Mutational analysis of a nanobody against a PglD N-terminal domain-containing protein

A phenylalanine on one strand of the target, a bacterial PglD N-terminal domain-containing protein, marked the site examined here, an aromatic ring among aliphatic and charged residues. All structures and binding outcomes came from computation, and none was measured.

Target sequence: MNKINIVICGISDAAEIFYLATIESGLIVAGVVDDSMAGKKWLNFPVNEVASLKDNTKYDFIIIGDIDNCYELAKQLSDLSISDDMYQVCTGLTD

Starting nanobody: DVQLQASGGGSVQAGGSLRLSCVASQNISNMTMLGWYRQVPGSQRERVALILLSIIKYAGSVEGRFTISRDNAKNSIYLQMNNLKPEDSAVYYCRAGDEDSYWGQGTQVTVSS

Numbering ran sequentially along each chain, not by an antibody scheme. Initially, binder Leu50, Leu52, Ile55 and Lys57 in the CDR2 loop gathered around target Phe61. CDR3 made backbone hydrogen bonds near the target's N terminus, and framework Arg47 formed a salt bridge with target Asp85.

The first design combined T32M and R95K. In CDR1, Thr32 had rested on target Ser25, while CDR3 Arg95 had formed a salt bridge with target Asp60 and a hydrogen bond to the Lys3 backbone. The variant was predicted to perform far worse than the starting design. It gave no reliable pose, and neither mutation could be singled out.

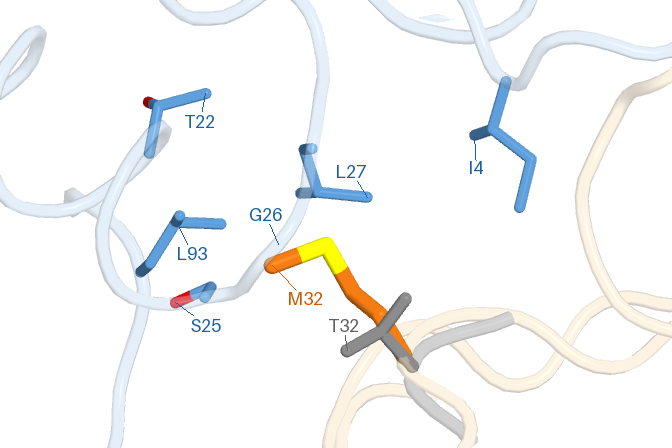
T32M overlaid on the earlier pose (old side chain gray, new orange), with target residues including Ser25 and Leu27 in blue. In every panel, a dashed line is a polar contact in that particular model; only those that persist from model to model count as bonds in the text.

Y58E replaced a CDR2 tyrosine that only grazed target Asp85. The modelled hold on the target loosened sharply. No dependable pose emerged, and so slight an original contact did not explain the loss.

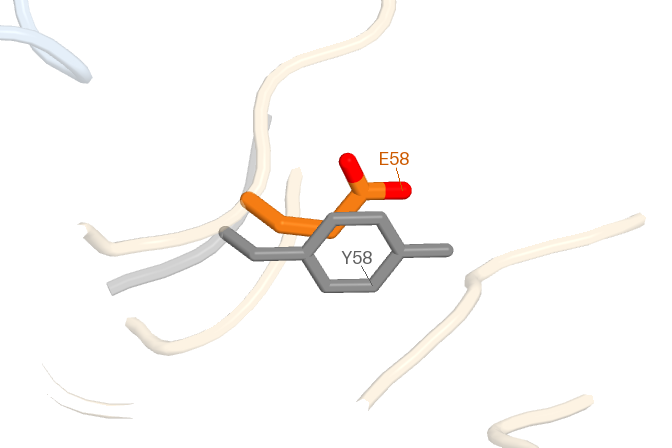
Y58E, with no target residue near enough to draw.

R95H changed only the arginine that engaged target Asp60 and Lys3. With it in place, the binder was predicted to fall far short of the running best. It could not be placed confidently, probably because histidine, shorter and mostly neutral, could not reproduce those interactions.

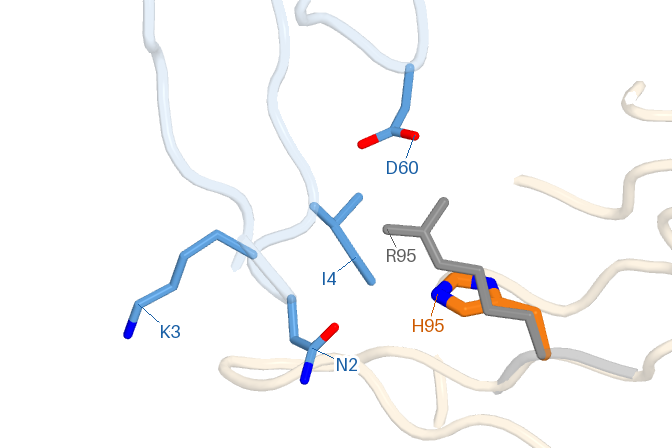
R95H overlaid on the earlier pose, beside target Lys3 and Asp60.

A59N altered a CDR2 alanine at the fringe of target Asp85. The variant was expected to associate about as readily as the running best. Asparagine remained just as peripheral, which may explain the tolerance, although binder Ile55 lost its packing on target Gln88. The mutation was not kept.

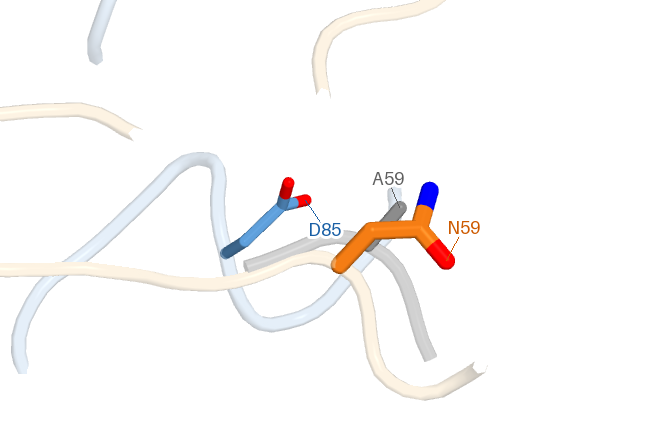
A59N beside target Asp85.

G97H added a side chain to a CDR3 glycine that lightly brushed target Ile4. It greatly worsened predicted binding. No reliable pose was found; the ring may have lacked room, or the loop may have needed glycine's flexibility.

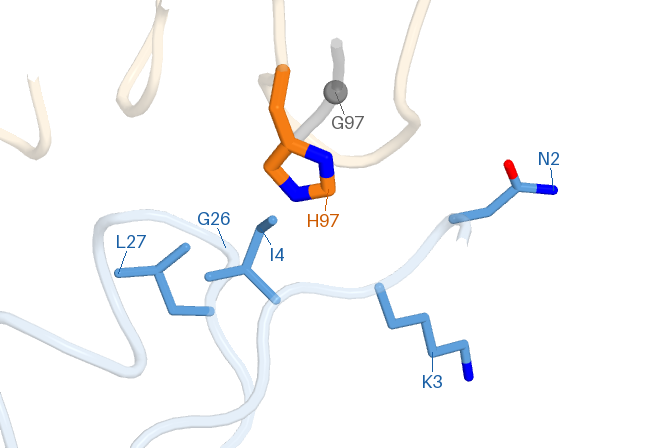
G97H near target Lys3, Ile4 and Gly26.

E99D shortened a CDR3 glutamate that formed a salt bridge with target Lys3, lay against Ile28 and made backbone hydrogen bonds with Ile4 and Gly26. The predicted result was on par with the running best, which stayed unchanged. Aspartate kept only the backbone bonds, and binder Arg95 lost its bond to target Lys3. The glutamate's side-chain contacts thus seemed dispensable.

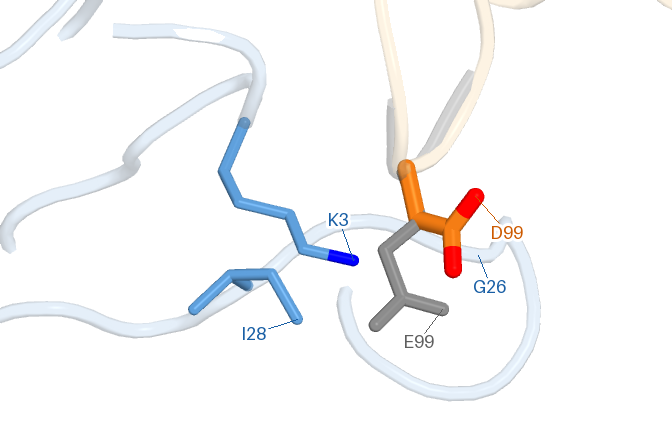
E99D with target Lys3, Gly26 and Ile28.

L52I came together with R95K. Leu52 had packed against target Leu27 and Phe61, and Arg95 had engaged target Asp60 and Lys3. In the model, this variant performed far worse than the running best. Isoleucine kept both partners, and lysine kept the salt bridge but lost the backbone bond. Binder Leu53 also traded target Leu93 for Leu27, and binder Glu99 left target Ile28. Either conservative mutation could have been responsible.

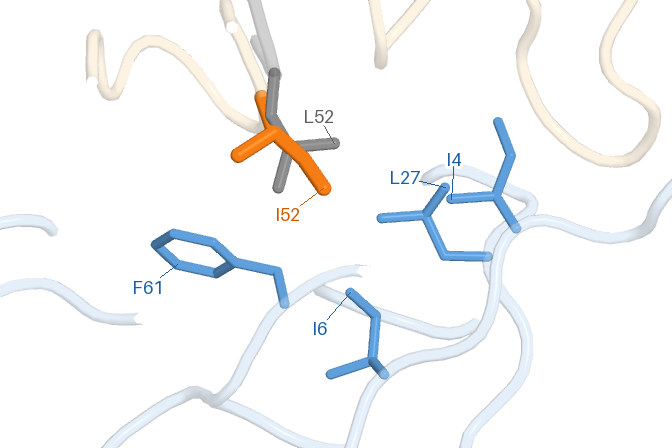
L52I among target Ile4, Ile6, Leu27 and Phe61.

D98E lengthened a CDR3 aspartate that skimmed target Ile4, Gly26 and Leu27. The computed hold was essentially unchanged, and the mutation was dropped. Glutamate also approached target Ser25, but its contacts all stayed marginal, suggesting that neither acid had a useful partner there.

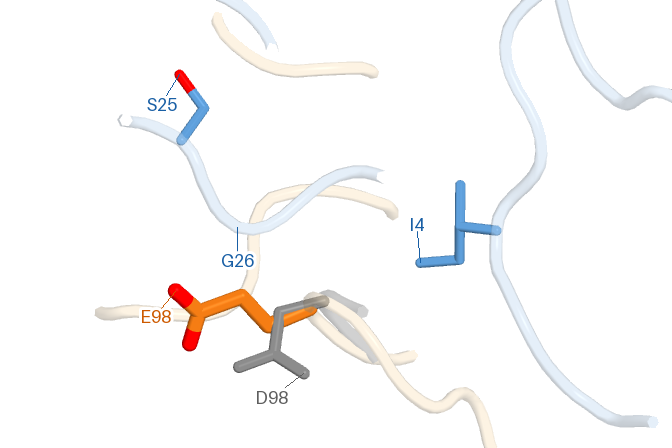
D98E near target Ile4, Ser25 and Gly26.

I55V trimmed a CDR2 isoleucine that lay against target Phe61 and Gln88. The binder was predicted to outperform the running best, and I55V was carried forward. Valine kept both contacts and added target Leu93, which also gained a backbone-to-backbone hydrogen bond with binder Ser54. The smaller side chain plausibly let the two backbones settle closer.

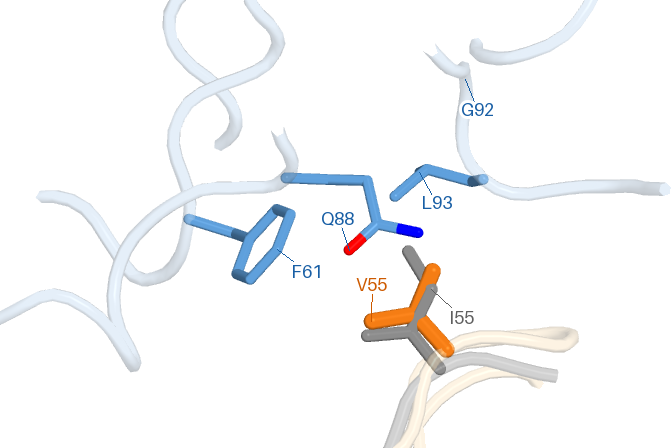
I55V with target Phe61, Gln88 and Leu93.

Y58H and R95Y replaced the tyrosine bordering target Asp85 and the arginine paired with target Asp60. The variant was expected to associate far less readily than the running best. It had no trustworthy pose. Loss of the salt bridge was a plausible cause, but both positions had already proved sensitive alone.

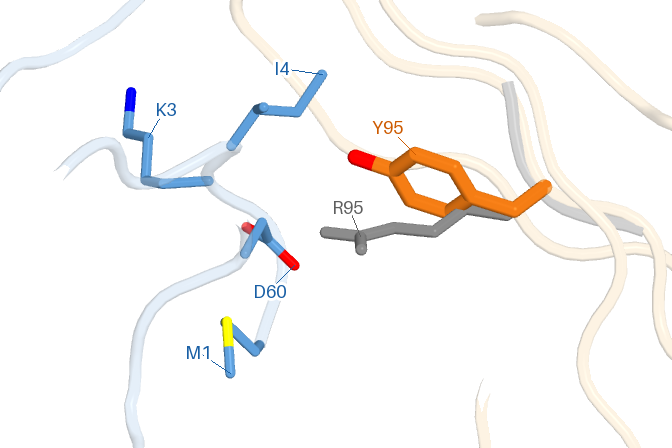
R95Y superposed on the earlier pose, near target Lys3 and Asp60.

E99S removed the acidic side chain that met target Lys3 and Ile28. It worsened predicted binding. Serine retained only the backbone bonds; in CDR2, Leu53 lost target Thr94 and Ser54 lost hydrogen bonds to the backbone of target Leu93 and Asp95. Since aspartate had shed the same local contacts harmlessly, the missing charge or these distant losses may have mattered more.

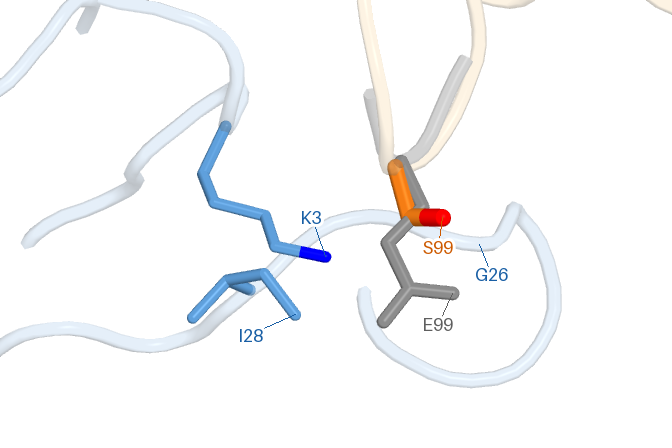
E99S with target Lys3, Gly26 and Ile28.

S54G was paired with E99F. Ser54 had bonded to the backbone of target Leu93 and Asp95, while Glu99 had contacted target Lys3, Ile4, Gly26 and Ile28. The prediction was for a far poorer binder than the running best. No reliable pose remained, and the two effects could not be separated.

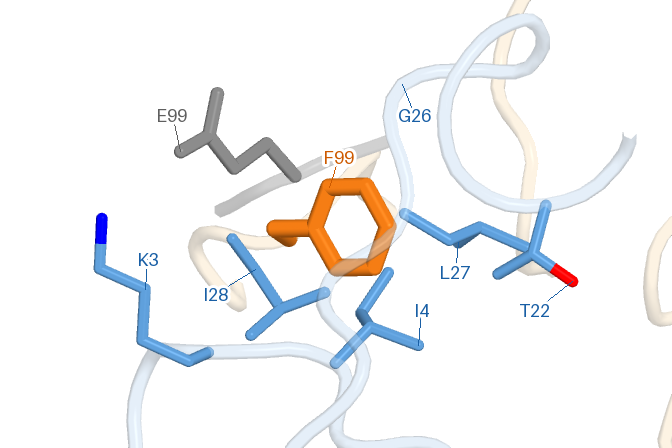
E99F superposed on the earlier pose, among target Lys3, Ile4, Gly26 and Ile28.

K57Y replaced a CDR2 lysine that lay along target Phe61, Asp85 and Gln88 and hydrogen-bonded to Gln88 and the Tyr87 backbone. Its computed performance was far below the running best. The binder could not be placed with confidence, perhaps because a rigid ring could not mimic a flexible chain ending in a charged hydrogen-bond donor.

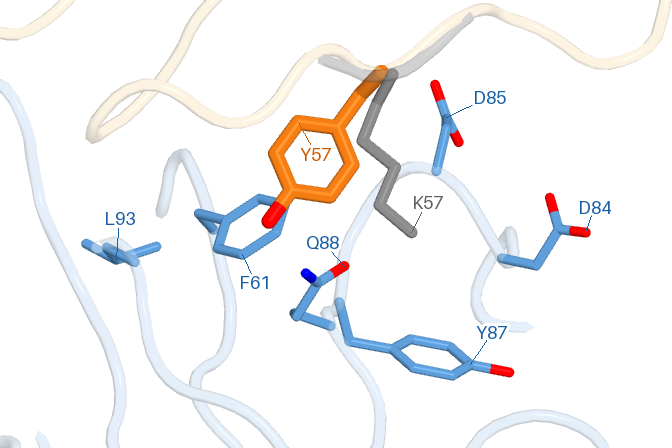
K57Y on the earlier pose, with target Phe61, Asp85, Tyr87 and Gln88.

E99F was then made alone, at the glutamate facing target Lys3 and Ile28. The modelled hold loosened greatly, with no dependable pose. Phenylalanine was therefore damaging without S54G, possibly because its bulk disrupted the backbone pairing that glutamate, aspartate and serine all preserved.

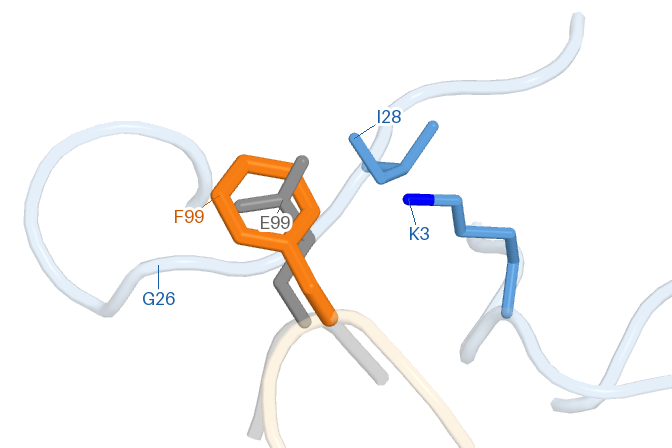
E99F on the earlier pose, beside target Lys3, Gly26 and Ile28.

D98I replaced the aspartate lying loosely by target Ile4, Gly26 and Leu27. The binder was predicted to outperform the running best and took its place. Isoleucine packed on target Gly26 and binder Leu53 gained target Leu27, although binder Thr32 left target Ser25 and binder Glu99 lost its bond to target Gly26. This uncharged patch apparently suited a hydrophobic side chain better than either acid.

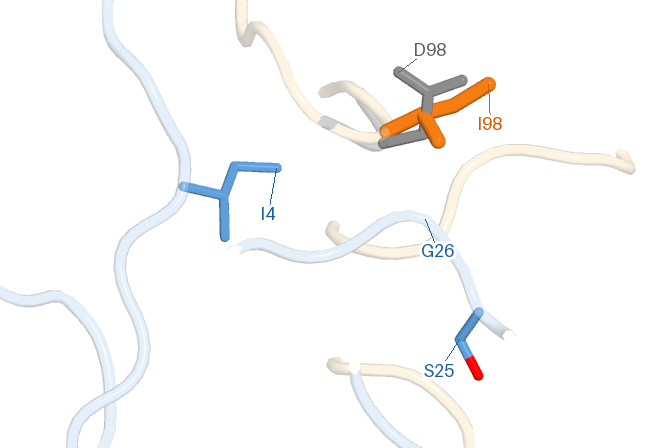
D98I near target Ile4, Ser25 and Gly26.

V55I restored isoleucine where valine touched target Phe61, Gln88 and Leu93. The variant was expected to associate less readily than the running best. Isoleucine kept only Phe61, binder Leu53 lost target Leu27, and the backbone pairing of binder Ser54 with target Leu93 disappeared. This supported the inference that the extra carbon held the chains apart.

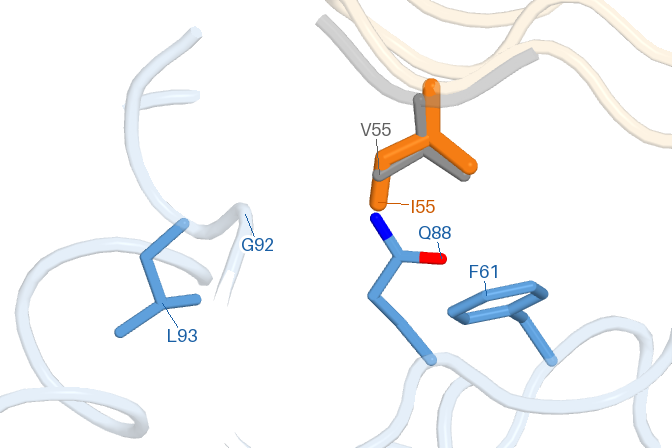
V55I with target Phe61, Gln88 and Leu93.

K57R and R95G changed the lysine spanning target Phe61, Asp85, Tyr87 and Gln88, and the arginine bridged to target Asp60. Together they greatly worsened predicted binding. No reliable pose was obtained. Glycine could not supply the salt bridge, but the effect of K57R itself remained unknown.

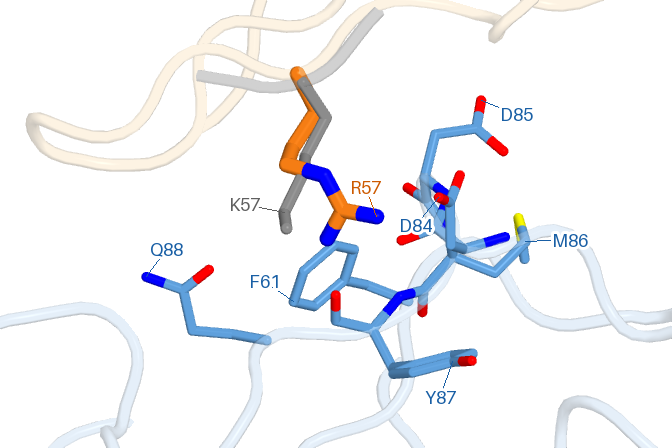
K57R overlaid on the earlier pose, near target Phe61, Asp85 and Gln88.

T32N was combined with E99S. Thr32 by then rested on target Leu27, and Glu99 contacted target Lys3, Ile28 and the Ile4 backbone. The result was predicted to be a better binder than the running best, and both mutations were kept. Asparagine retained target Leu27 and added a hydrogen bond to the Ser25 backbone, serine kept only the Ile4 bond, and binder Lys57 lost its hydrogen bond to target Gln88. The new bond may have helped, but T32N was never tested alone, and the background had changed since the earlier E99S design.

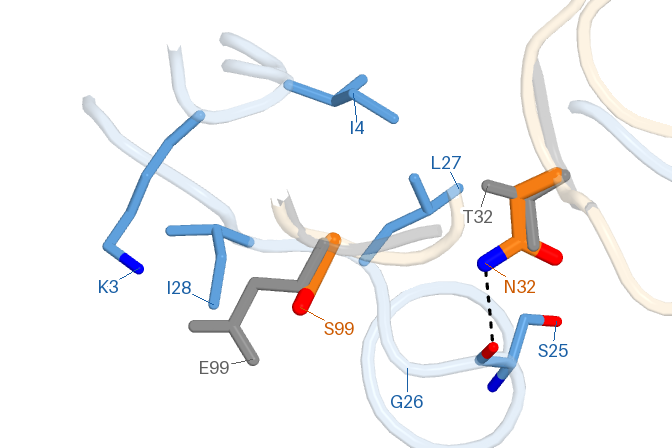
T32N and E99S with target Lys3, Ile4, Ser25 and Leu27.

The best design overall carried T32N, I55V, D98I and E99S. It was predicted to bind far better than the start, with a confidently modelled interface.

Final sequence: DVQLQASGGGSVQAGGSLRLSCVASQNISNMNMLGWYRQVPGSQRERVALILLSVIKYAGSVEGRFTISRDNAKNSIYLQMNNLKPEDSAVYYCRAGISDSYWGQGTQVTVSS

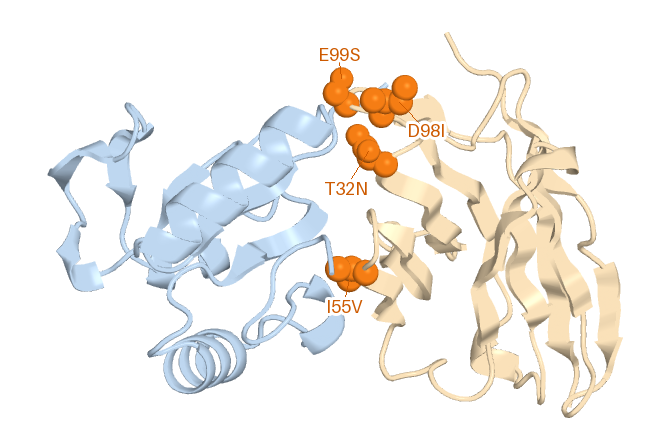
The final complex, with the target pale blue, the binder pale orange and the mutated side chains as orange spheres.

Overall, the predictions favored a hydrophobic CDR2 face (Leu50, Leu52, Leu53 and Val55) over target Phe61, Leu27 and Leu93, with valine preferred to isoleucine at 55 and a hydrophobic residue preferred to an acid at 98. Polar contacts completed the interface: binder Arg95 with target Asp60, binder Lys57 with the target Tyr87 backbone, and binder Arg47 and Asp100, neither of them varied, with target Asp85 and Lys3 respectively. Binder residues 54, 99 and 101 paired with the target backbone, and asparagine at 32 was favored jointly with serine at 99. The predictions argued against replacing Arg95, placing the tested aromatic rings at binder positions 57, 97 or 99, or introducing glutamate at 58.